Q: Which surface of the target does the binder cover?

A: The target is a DUF4304 domain-containing protein from Stenotrophomonas. The binder, a nanobody, lies across a helix and a neighbouring stretch where another helix runs into a loop. All structures and effects here are predictions, with no binding measurements behind them.

Q: The target sequence is: MSAKRGSGRERFFELLESEFFPRLIEEGFVRQGRAFRRIRTPLIHVVECRPDSSGEWCYLEMGAHLAFLPQQGGGEFSSATIDEPGCVFRERLAGDGEIAGGGWAYGASEEESFASARSLGSAWESAGSRFFAAHQNFPDDYQAMLDKTDLEQVRAIELLTFARIAANLQQKEQALALAHLGLERAAPAASSLRAQLRRFIESEG

The starting nanobody is: DVQLVESGGGLVQPGGSLRLSCAASESISKIYMMAWYRQGPGEQRELVAVILNNGNAAYADSVKGRFTISRDNAKNMVYLLMSNLRPEDTAVYYCNRFYGGPWGQGTQVTVSS

A model of the two together, with the target as the first chain:
């Protein structure tokens, strides 16, 4: 088999097409372009391959969202259109290599491309499984997330998300407490977040 | 209307200990987050500690490692165990739900040599 000259990216994605994407399909994801979505209403899983501007590697991004939550960055979305940056829960499936940010090299040769693609598949089985295990079942996994909230470490934006989840679960007292804590912790300069917290408190109160 | 009555305050020497109690008139098991606050002379009321209904807690930096908040949902009680007390801990201490409700009378803690 002759190697394709000058296109490690093309070779790498061909390997993903044959060795990795079918696994995502078998696990229930539906492909649309570079995004793979799996929907268990209200839960939405997203997996995206995002090329780096260097042209030498890509990032594998994982997201989990709940359909009743606003997407990050705002705007309309549906379960079929939300992308990974719009998800409130996100994690990168990072490679162990020297690539900044945990990218997956396309490789300079067929052998390097194959090794990189195989390594990605192995990481998916371990780290990808771990990420989505925390986002498998609504409401149980999210009730567990609320119950395990680390009050010492939780950020104001996370508290708003948790408040919205608690409200959806008909836990009005918990939702209001989380939102009020979020407002107390939000930086004075975080005007958009503070406004969202105040609006939430007003609507729930 | 949950009524909250604070008790256990008093005069204590620096380095001493006190245990504050907060008795609720109704069940607190449905109140997600309870808190202790304090207000020193001429100061604004400040948060001291918070506790979730599952026992998870957080503290203001000024009291971390010295104070312990706890709750007993079965007895409708919230507690604040204060150790290694300092003169700056002198305040009226209030128990409340984290985000509201009427304030009780509080309980005075005075730390003086």
């Amino acid at each position: 088999m002759s190697a394709k000259r000058g296109s490690g990216r093309e070779r790498f994605f061909e390997l993903l097409e044959s060795e990795f994407f079918p696994r995502l399909i078998e696990e229930g994801f539906v492909r649309q372009g570079r995004a793979f979505r799996r929907i268990r209403t209200p839960l939405i899983h997203v997996v995206e391959c995002r090329p780096d501007s260097s042209g030498e590697w890509c990032y594998l991004e994982m997201g989990a969202h709940l359909a009743f939550l606003p997407q990050q960055g705002g705007g309309e979305f549906s379960s079929a259109t939300i992308d990974e940056p719009g998800c409130v829960f996100r994690e990168r499936l990072a490679g162990d290599g020297e690539i900044a940010g945990g990218g997956w090299a396309y490789g300079a040769s067929e052998e390097e491309s194959f090794a990189s693609a195989r390594s990605l598949g192995s990481a998916w089985e371990s780290a990808g499984s771990r990420f989505f295990a925390a986002h498998q079942n609504f409401p149980d996994d999210y009730q567990a997330m609320l119950d395990k909230t680390d009050l010492e470490q939780v950020r104001a934006i996370e508290l708003l998300t948790f408040a919205r989840i608690a409200a959806n679960l008909q836990q009005k007292e918990q939702a209001l407490a989380l939102a009020h804590l979020g407002l107390e912790r939000a930086a004075p300069a975080a005007s958009s977040l503070r406004a969202q917290l105040r609006r939430f408190i007003e609507s729930e109160g | 209307d949950v009524q909250l009555v604070e008790s256990g305050g008093g005069l204590v020497q620096p380095g001493g200990s006190l245990r504050l109690s907060c008795a609720a008139s109704e069940s607190i098991s449905k109140i997600y987050m309870m808190a202790w606050y304090r207000q020193g002379p001429g100061e604004q009321r400040e948060l001291v500690a918070v506790i979730l209904n599952n026992g998870n807690a957080a503290y203001a930096d000024s009291v971390k490692g010295r104070f312990t908040i706890s709750r007993d949902n079965a007895k409708n009680m919230v507690y604040l165990l204060m150790s290694n007390l300092r003169p700056e801990d002198t305040a009226v201490y209030y128990c409340n739900r984290f985000y509201g409700g009427p304030w009780g009378q509080g309980t005075q803690v005075t730390v003086s040599s």

How do they meet?

A: Numbering runs sequentially along each chain, without an antibody scheme. The binder's CDR1 and CDR3 cover the target helix from Glu173 to Leu181. CDR2 meets the target's Asp147 to Glu152, and framework Lys64 forms a salt bridge with that glutamate.

Q: Would L52H/N56S outcompete the starting design?

A: Plausibly yes, by a large predicted margin. In CDR2, His52 rests on the target's Leu151, as leucine did. Asn56 donated or accepted a hydrogen bond at the target's Thr149 backbone; Ser56 instead bonds to Asp150 and the Leu151 backbone, and touches Leu151. The binder's Val50 gains contact with Leu151 and Met33 with Leu178 and Leu181, while Tyr32 leaves Leu178. The shorter serine may allow closer seating, though the swaps share the credit. This becomes the current lead.

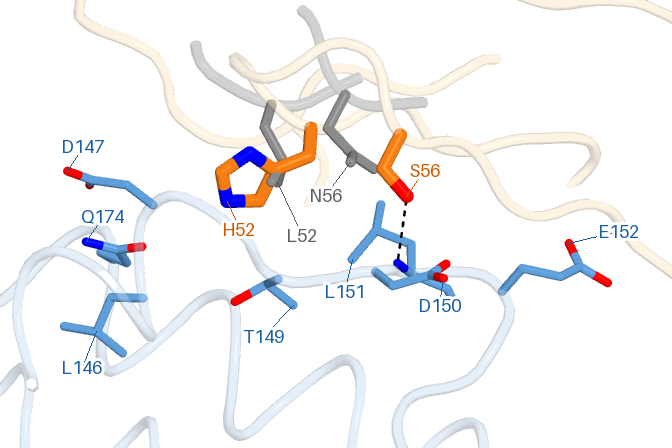
L52H/N56S near the target's Asp150 and Leu151, with old side chains gray, new ones orange and target residues blue. Dashes in these pictures mark polar contacts in a single prediction; some don't hold up in repeat predictions, and the text doesn't count them.

Q: Does M33V/R97H weaken the interaction?

A: Yes, it is predicted to weaken greatly, with no reliable pose. In the lead, CDR1's Met33 reaches the target's Ala177, Leu178 and Leu181, and CDR3's Arg97 pairs with Glu173. Valine is shorter and histidine mostly uncharged, so either swap could be responsible.

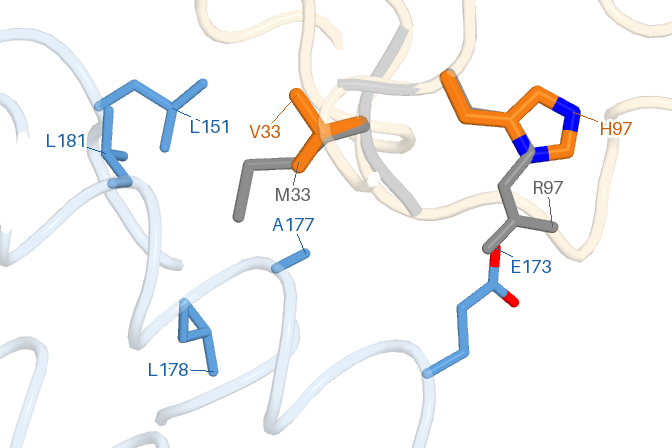
M33V/R97H overlaid on the lead's pose, near the target's Glu173, Ala177, Leu178 and Leu181.

Q: Does the Y32L/Y99I variant lose affinity?

A: Yes, predicted affinity falls. Leu32 still touches the target's Gln174, and Ile99 keeps tyrosine's partners, Leu176, Ala177 and His180. Elsewhere, the binder's Ser56 gains a bond to the Thr149 backbone, but Met33 loses Leu178 and Leu181, which suggests looser seating on the helix.

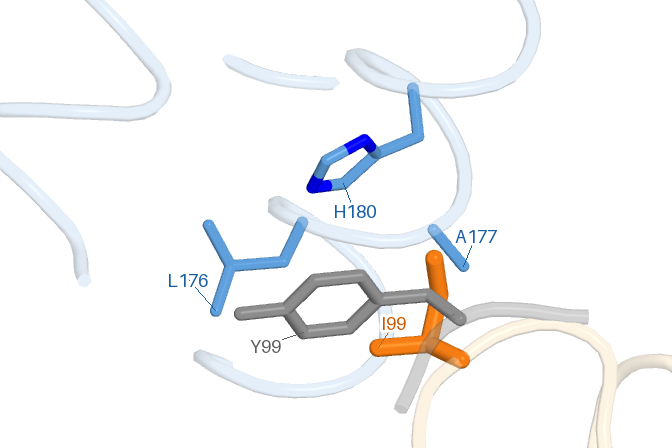
Y99I beside the target's Leu176, Ala177 and His180.

Q: How does Y32F/F98L affect the thermodynamic favourability of binding?

A: It is essentially unaffected in the predictions, so the lead stays. Phe32 keeps the target's Gln174 and adds a bond from its backbone to Glu173, which the binder's Tyr99 now touches too. In CDR3, Leu98 retains Ala177 and Leu181 but misses His180. Small gains and losses may cancel.

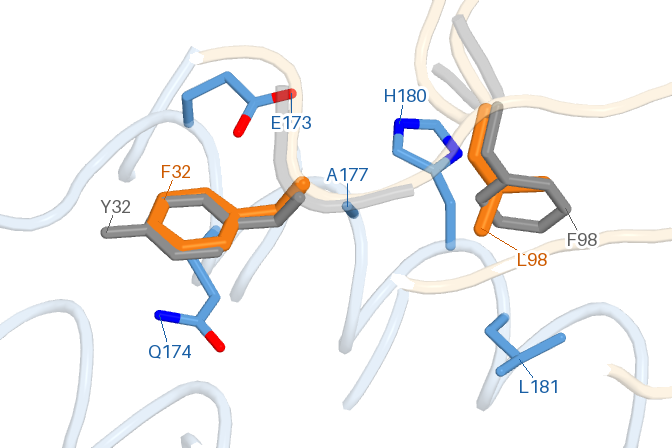
Y32F/F98L with the target's Glu173, Gln174, Ala177, His180 and Leu181.

Q: Does Y32D/R97K render the binder less effective?

A: Yes, it is predicted to be far less effective, and no clear pose emerges. Aspartate replaces a ring lying on the target's Gln174 and puts negative charge near Glu173, where repulsion is plausible. Lysine keeps arginine's charge but may pair differently with Glu173.

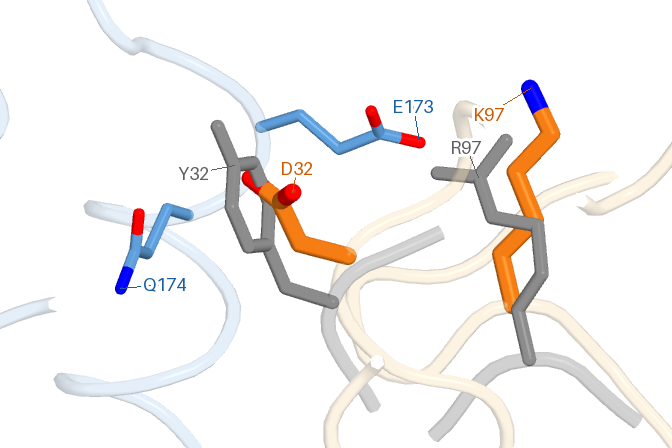
Y32D/R97K beside the target's Glu173 and Gln174.

Q: Would Y32S/A58L outcompete the current lead?

A: Yes, it is predicted to. Ser32 keeps tyrosine's contact with the target's Gln174 and hydrogen-bonds to Glu173 through both side chain and backbone. In CDR2, Leu58 offers the target's Leu151 more hydrophobic surface than alanine did. Either may help, and the gain comes even though the binder's Arg97 loses its salt bridge to Glu173. Both swaps carry forward into the new lead.

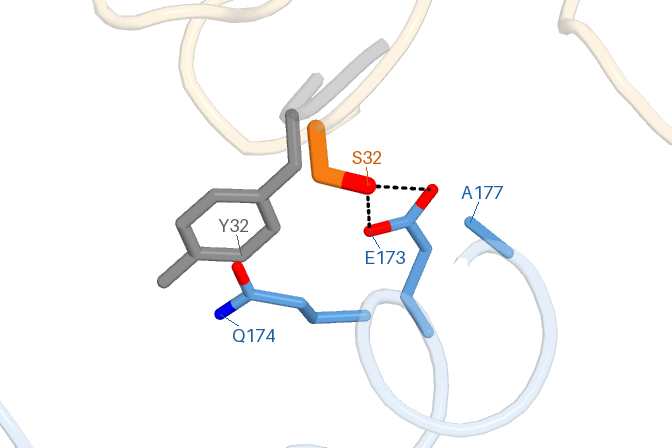
Y32S near the target's Glu173, Gln174 and Ala177.

Q: Does S56A/Y99F weaken the interaction?

A: Yes, the modelled interaction weakens sharply and lacks a dependable pose. Each swap removes a hydroxyl. Ser56's bonds to the target's Leu151 backbone, whereas Tyr99 only packs against Leu176, Ala177 and His180. That makes serine the likelier loss, though this is an inference.

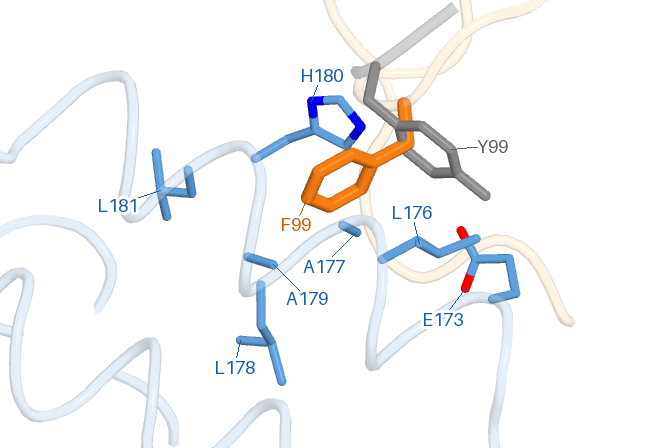
Y99F overlaid on the lead's pose, near the target's Leu176, Ala177 and His180.

Q: Does the S56N/L58S variant lose affinity?

A: Yes, a large loss is predicted, with no settled pose. Both old side chains engage the target's Leu151, Ser56 by its backbone and Leu58 by hydrophobic contact. Asparagine was compatible with a pose in the starting design, so also placing a polar serine by that leucine may matter.

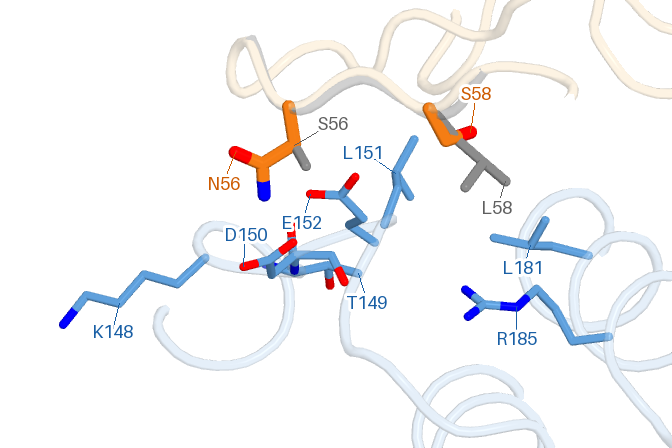
S56N/L58S overlaid on the lead's pose, around the target's Asp150, Leu151 and Glu152.

Q: What does L58Y/Y99Q do to the favourability of binding?

A: It goes down in the predictions. Tyr58 keeps the target's Leu151 and reaches Arg185, and the binder's Leu47 picks up Glu184. Gln99, however, retains only His180, giving up Leu176 and Ala177. The new contacts apparently do not repay that lost hydrophobic cover.

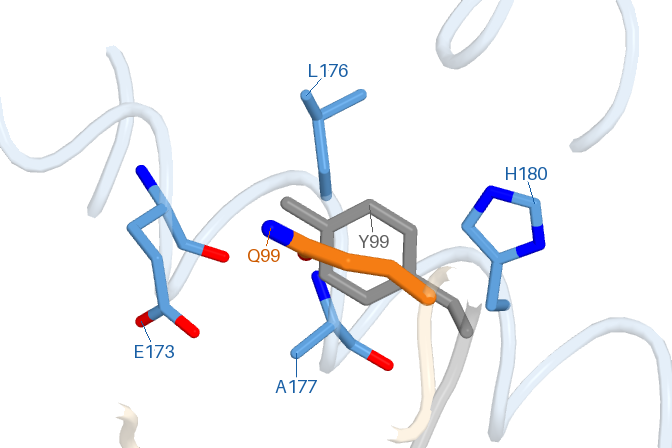
Y99Q with the target's Leu176, Ala177 and His180.

Q: Does I31T/S56D make the binder less effective?

A: Yes, much less by prediction, and its placement becomes uncertain. CDR1's Ile31 only grazes the target's Glu173. Aspartate at 56 replaces the serine bonded to the Leu151 backbone and brings negative charge near the target's Asp150 and Glu152, making it the stronger suspect.

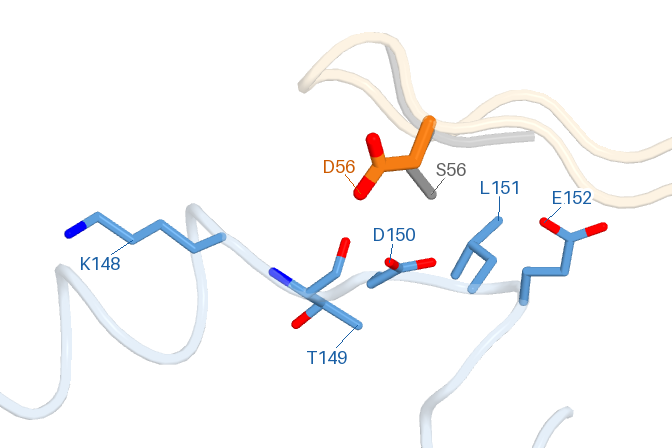
S56D overlaid on the lead's pose, near the target's Asp150, Leu151 and Glu152.

Q: Would A57G/Y99K outcompete the current lead?

A: No, it is predicted to lose badly, and the binder shifts position. CDR2's Ala57 brushed the target's Leu151 and Glu152; glycine makes no lasting contact. Lys99 leaves Leu176, Ala177 and His180 to touch Leu151 and bond to the Leu146 backbone. A charge may be ill suited to tyrosine's largely nonpolar site, and glycine may loosen CDR2.

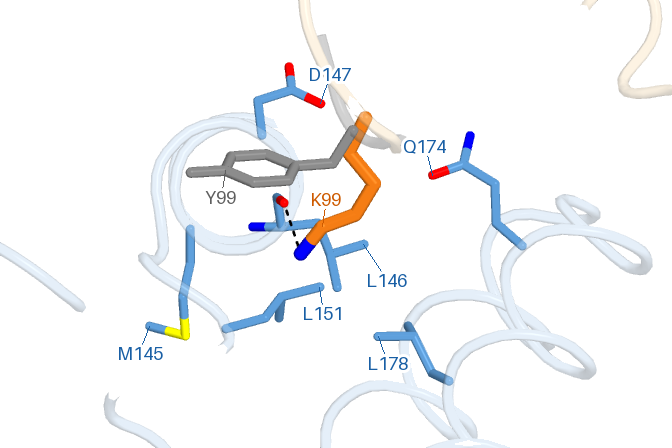
Y99K near the target's Leu146 and Leu151, with the old binder overlaid on the new pose.

Q: Does N54T/Y99R weaken the interaction?

A: Yes, severe weakening is predicted, without a trustworthy pose. CDR2's Asn54 bonds to the target backbone at Asp147 and Thr149, which the shorter threonine may not manage. Arginine again sets a charge where tyrosine covered Leu176 and Ala177.

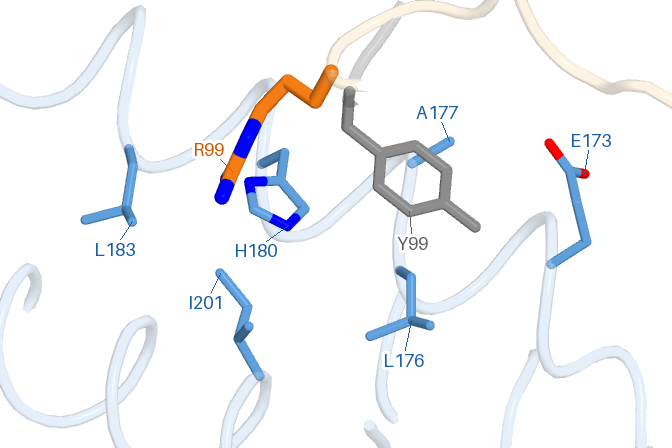
Y99R overlaid on the lead's pose, near the target's Leu176, Ala177 and His180.

Q: Does the I31H/Y99I variant lose affinity?

A: Yes, computed affinity drops steeply, and no firm pose remains. Ile31 hardly meets the target's Glu173, and Ile99 still reached Leu176, Ala177 and His180 in an earlier candidate. The contacts do not explain a loss this large.

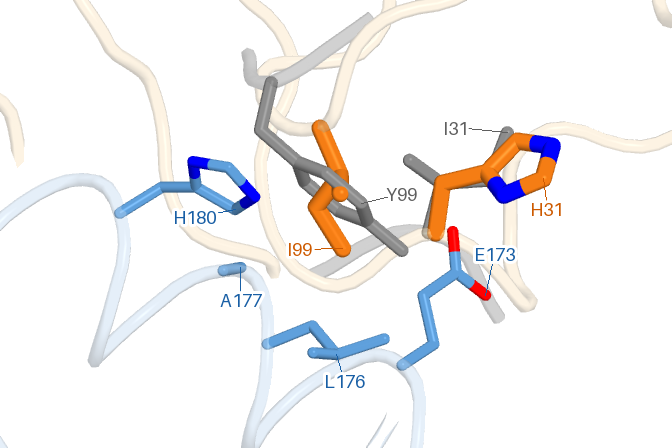
I31H/Y99I with the target's Glu173, Leu176, Ala177 and His180.

Q: How does K30R/S32Y affect the favourability of binding?

A: It is predicted to go down. In CDR1, Arg30 skims the target's Glu173 just as lysine did. Tyr32 keeps Gln174 but forfeits both of serine's hydrogen bonds to Glu173. This suggests that Ser32 contributes to the lead's advantage.

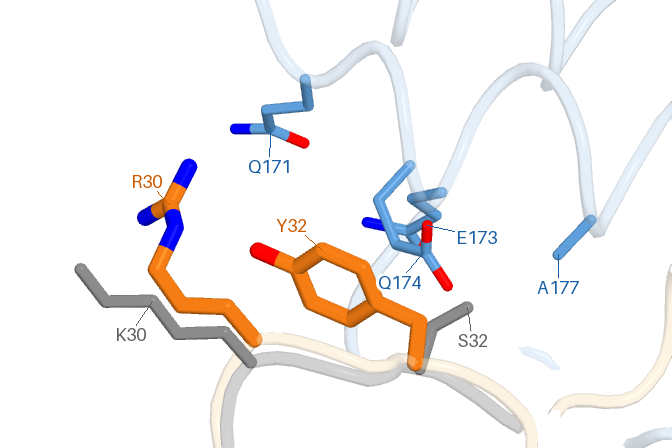
K30R/S32Y near the target's Glu173 and Gln174.

Q: Does K30S/S56I render the binder less effective?

A: Yes, it is expected to be far less effective, with no convincing pose. Lys30 makes little contact, though its charge lies near the target's Glu173. Isoleucine at 56 is bulky and has no hydroxyl for the Leu151 backbone, probably the greater cost.

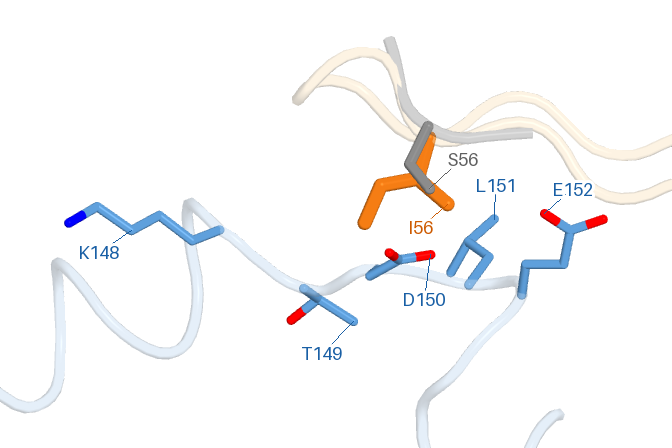
S56I overlaid on the lead's pose, near the target's Asp150, Leu151 and Glu152.

Q: Would S56H/Y99S outcompete the current lead?

A: No, the predictions have it losing. His56 leans on the target's Asp150 but gives up the bond to the Leu151 backbone. Ser99 keeps Leu176 and Ala177 and trades His180 for Glu173, while the binder's Leu47 gains Glu184. A pose survives, but the lost bond and smaller cover on the helix plausibly both count against it.

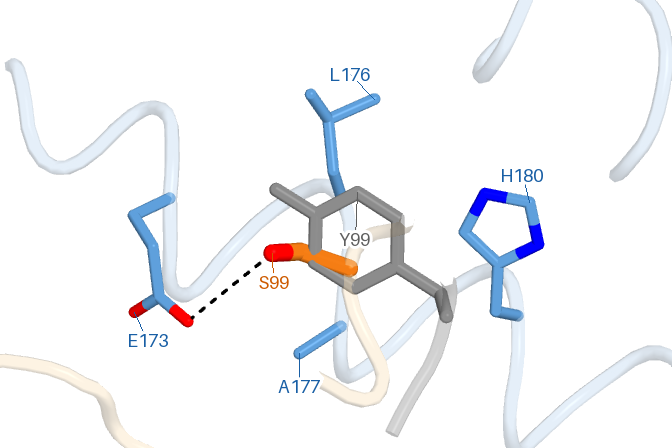
Y99S beside the target's Glu173, Leu176, Ala177 and His180.

Q: Which design comes out best overall?

A: The one carrying Y32S/L52H/N56S/A58L, which is predicted to bind far better than the start and has a confidently modelled interface.

Its sequence is: DVQLVESGGGLVQPGGSLRLSCAASESISKISMMAWYRQGPGEQRELVAVIHNNGSALYADSVKGRFTISRDNAKNMVYLLMSNLRPEDTAVYYCNRFYGGPWGQGTQVTVSS

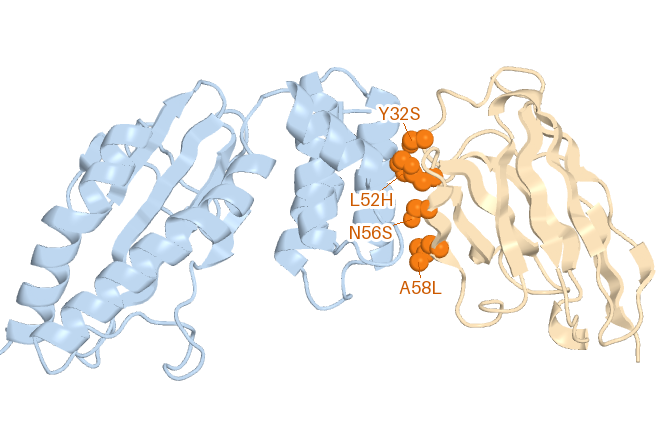
The final complex, with the target pale blue, the binder pale orange and side chains that differ from the start as orange spheres.

Q: What does this target want from a binder?

A: The predictions favor surrounding the target's Leu151 with the binder's Met33, Val50, His52 and Leu58, while compact polar side chains, Asn54 and Ser56, bond to the nearby backbone. The binder's Lys64 adds a salt bridge to Glu152.

Along the helix, they favor hydrophobic cover: the binder's Met33 on Ala177, Leu178 and Leu181, Phe98 on His180 and Leu181, and Tyr99 on Leu176, Ala177 and His180. Leucine appears tolerable at 98. At binder position 32, a small hydrogen-bonding side chain suits Glu173.

They disfavor acidic side chains at binder positions 32 and 56, near the target's own acids, and positive charge at 99. Every candidate replacing Ser56, Tyr99 or Arg97 fares worse, even though the arginine's salt bridge seems dispensable. Because the swaps all come in pairs, these preferences for single positions remain inferences.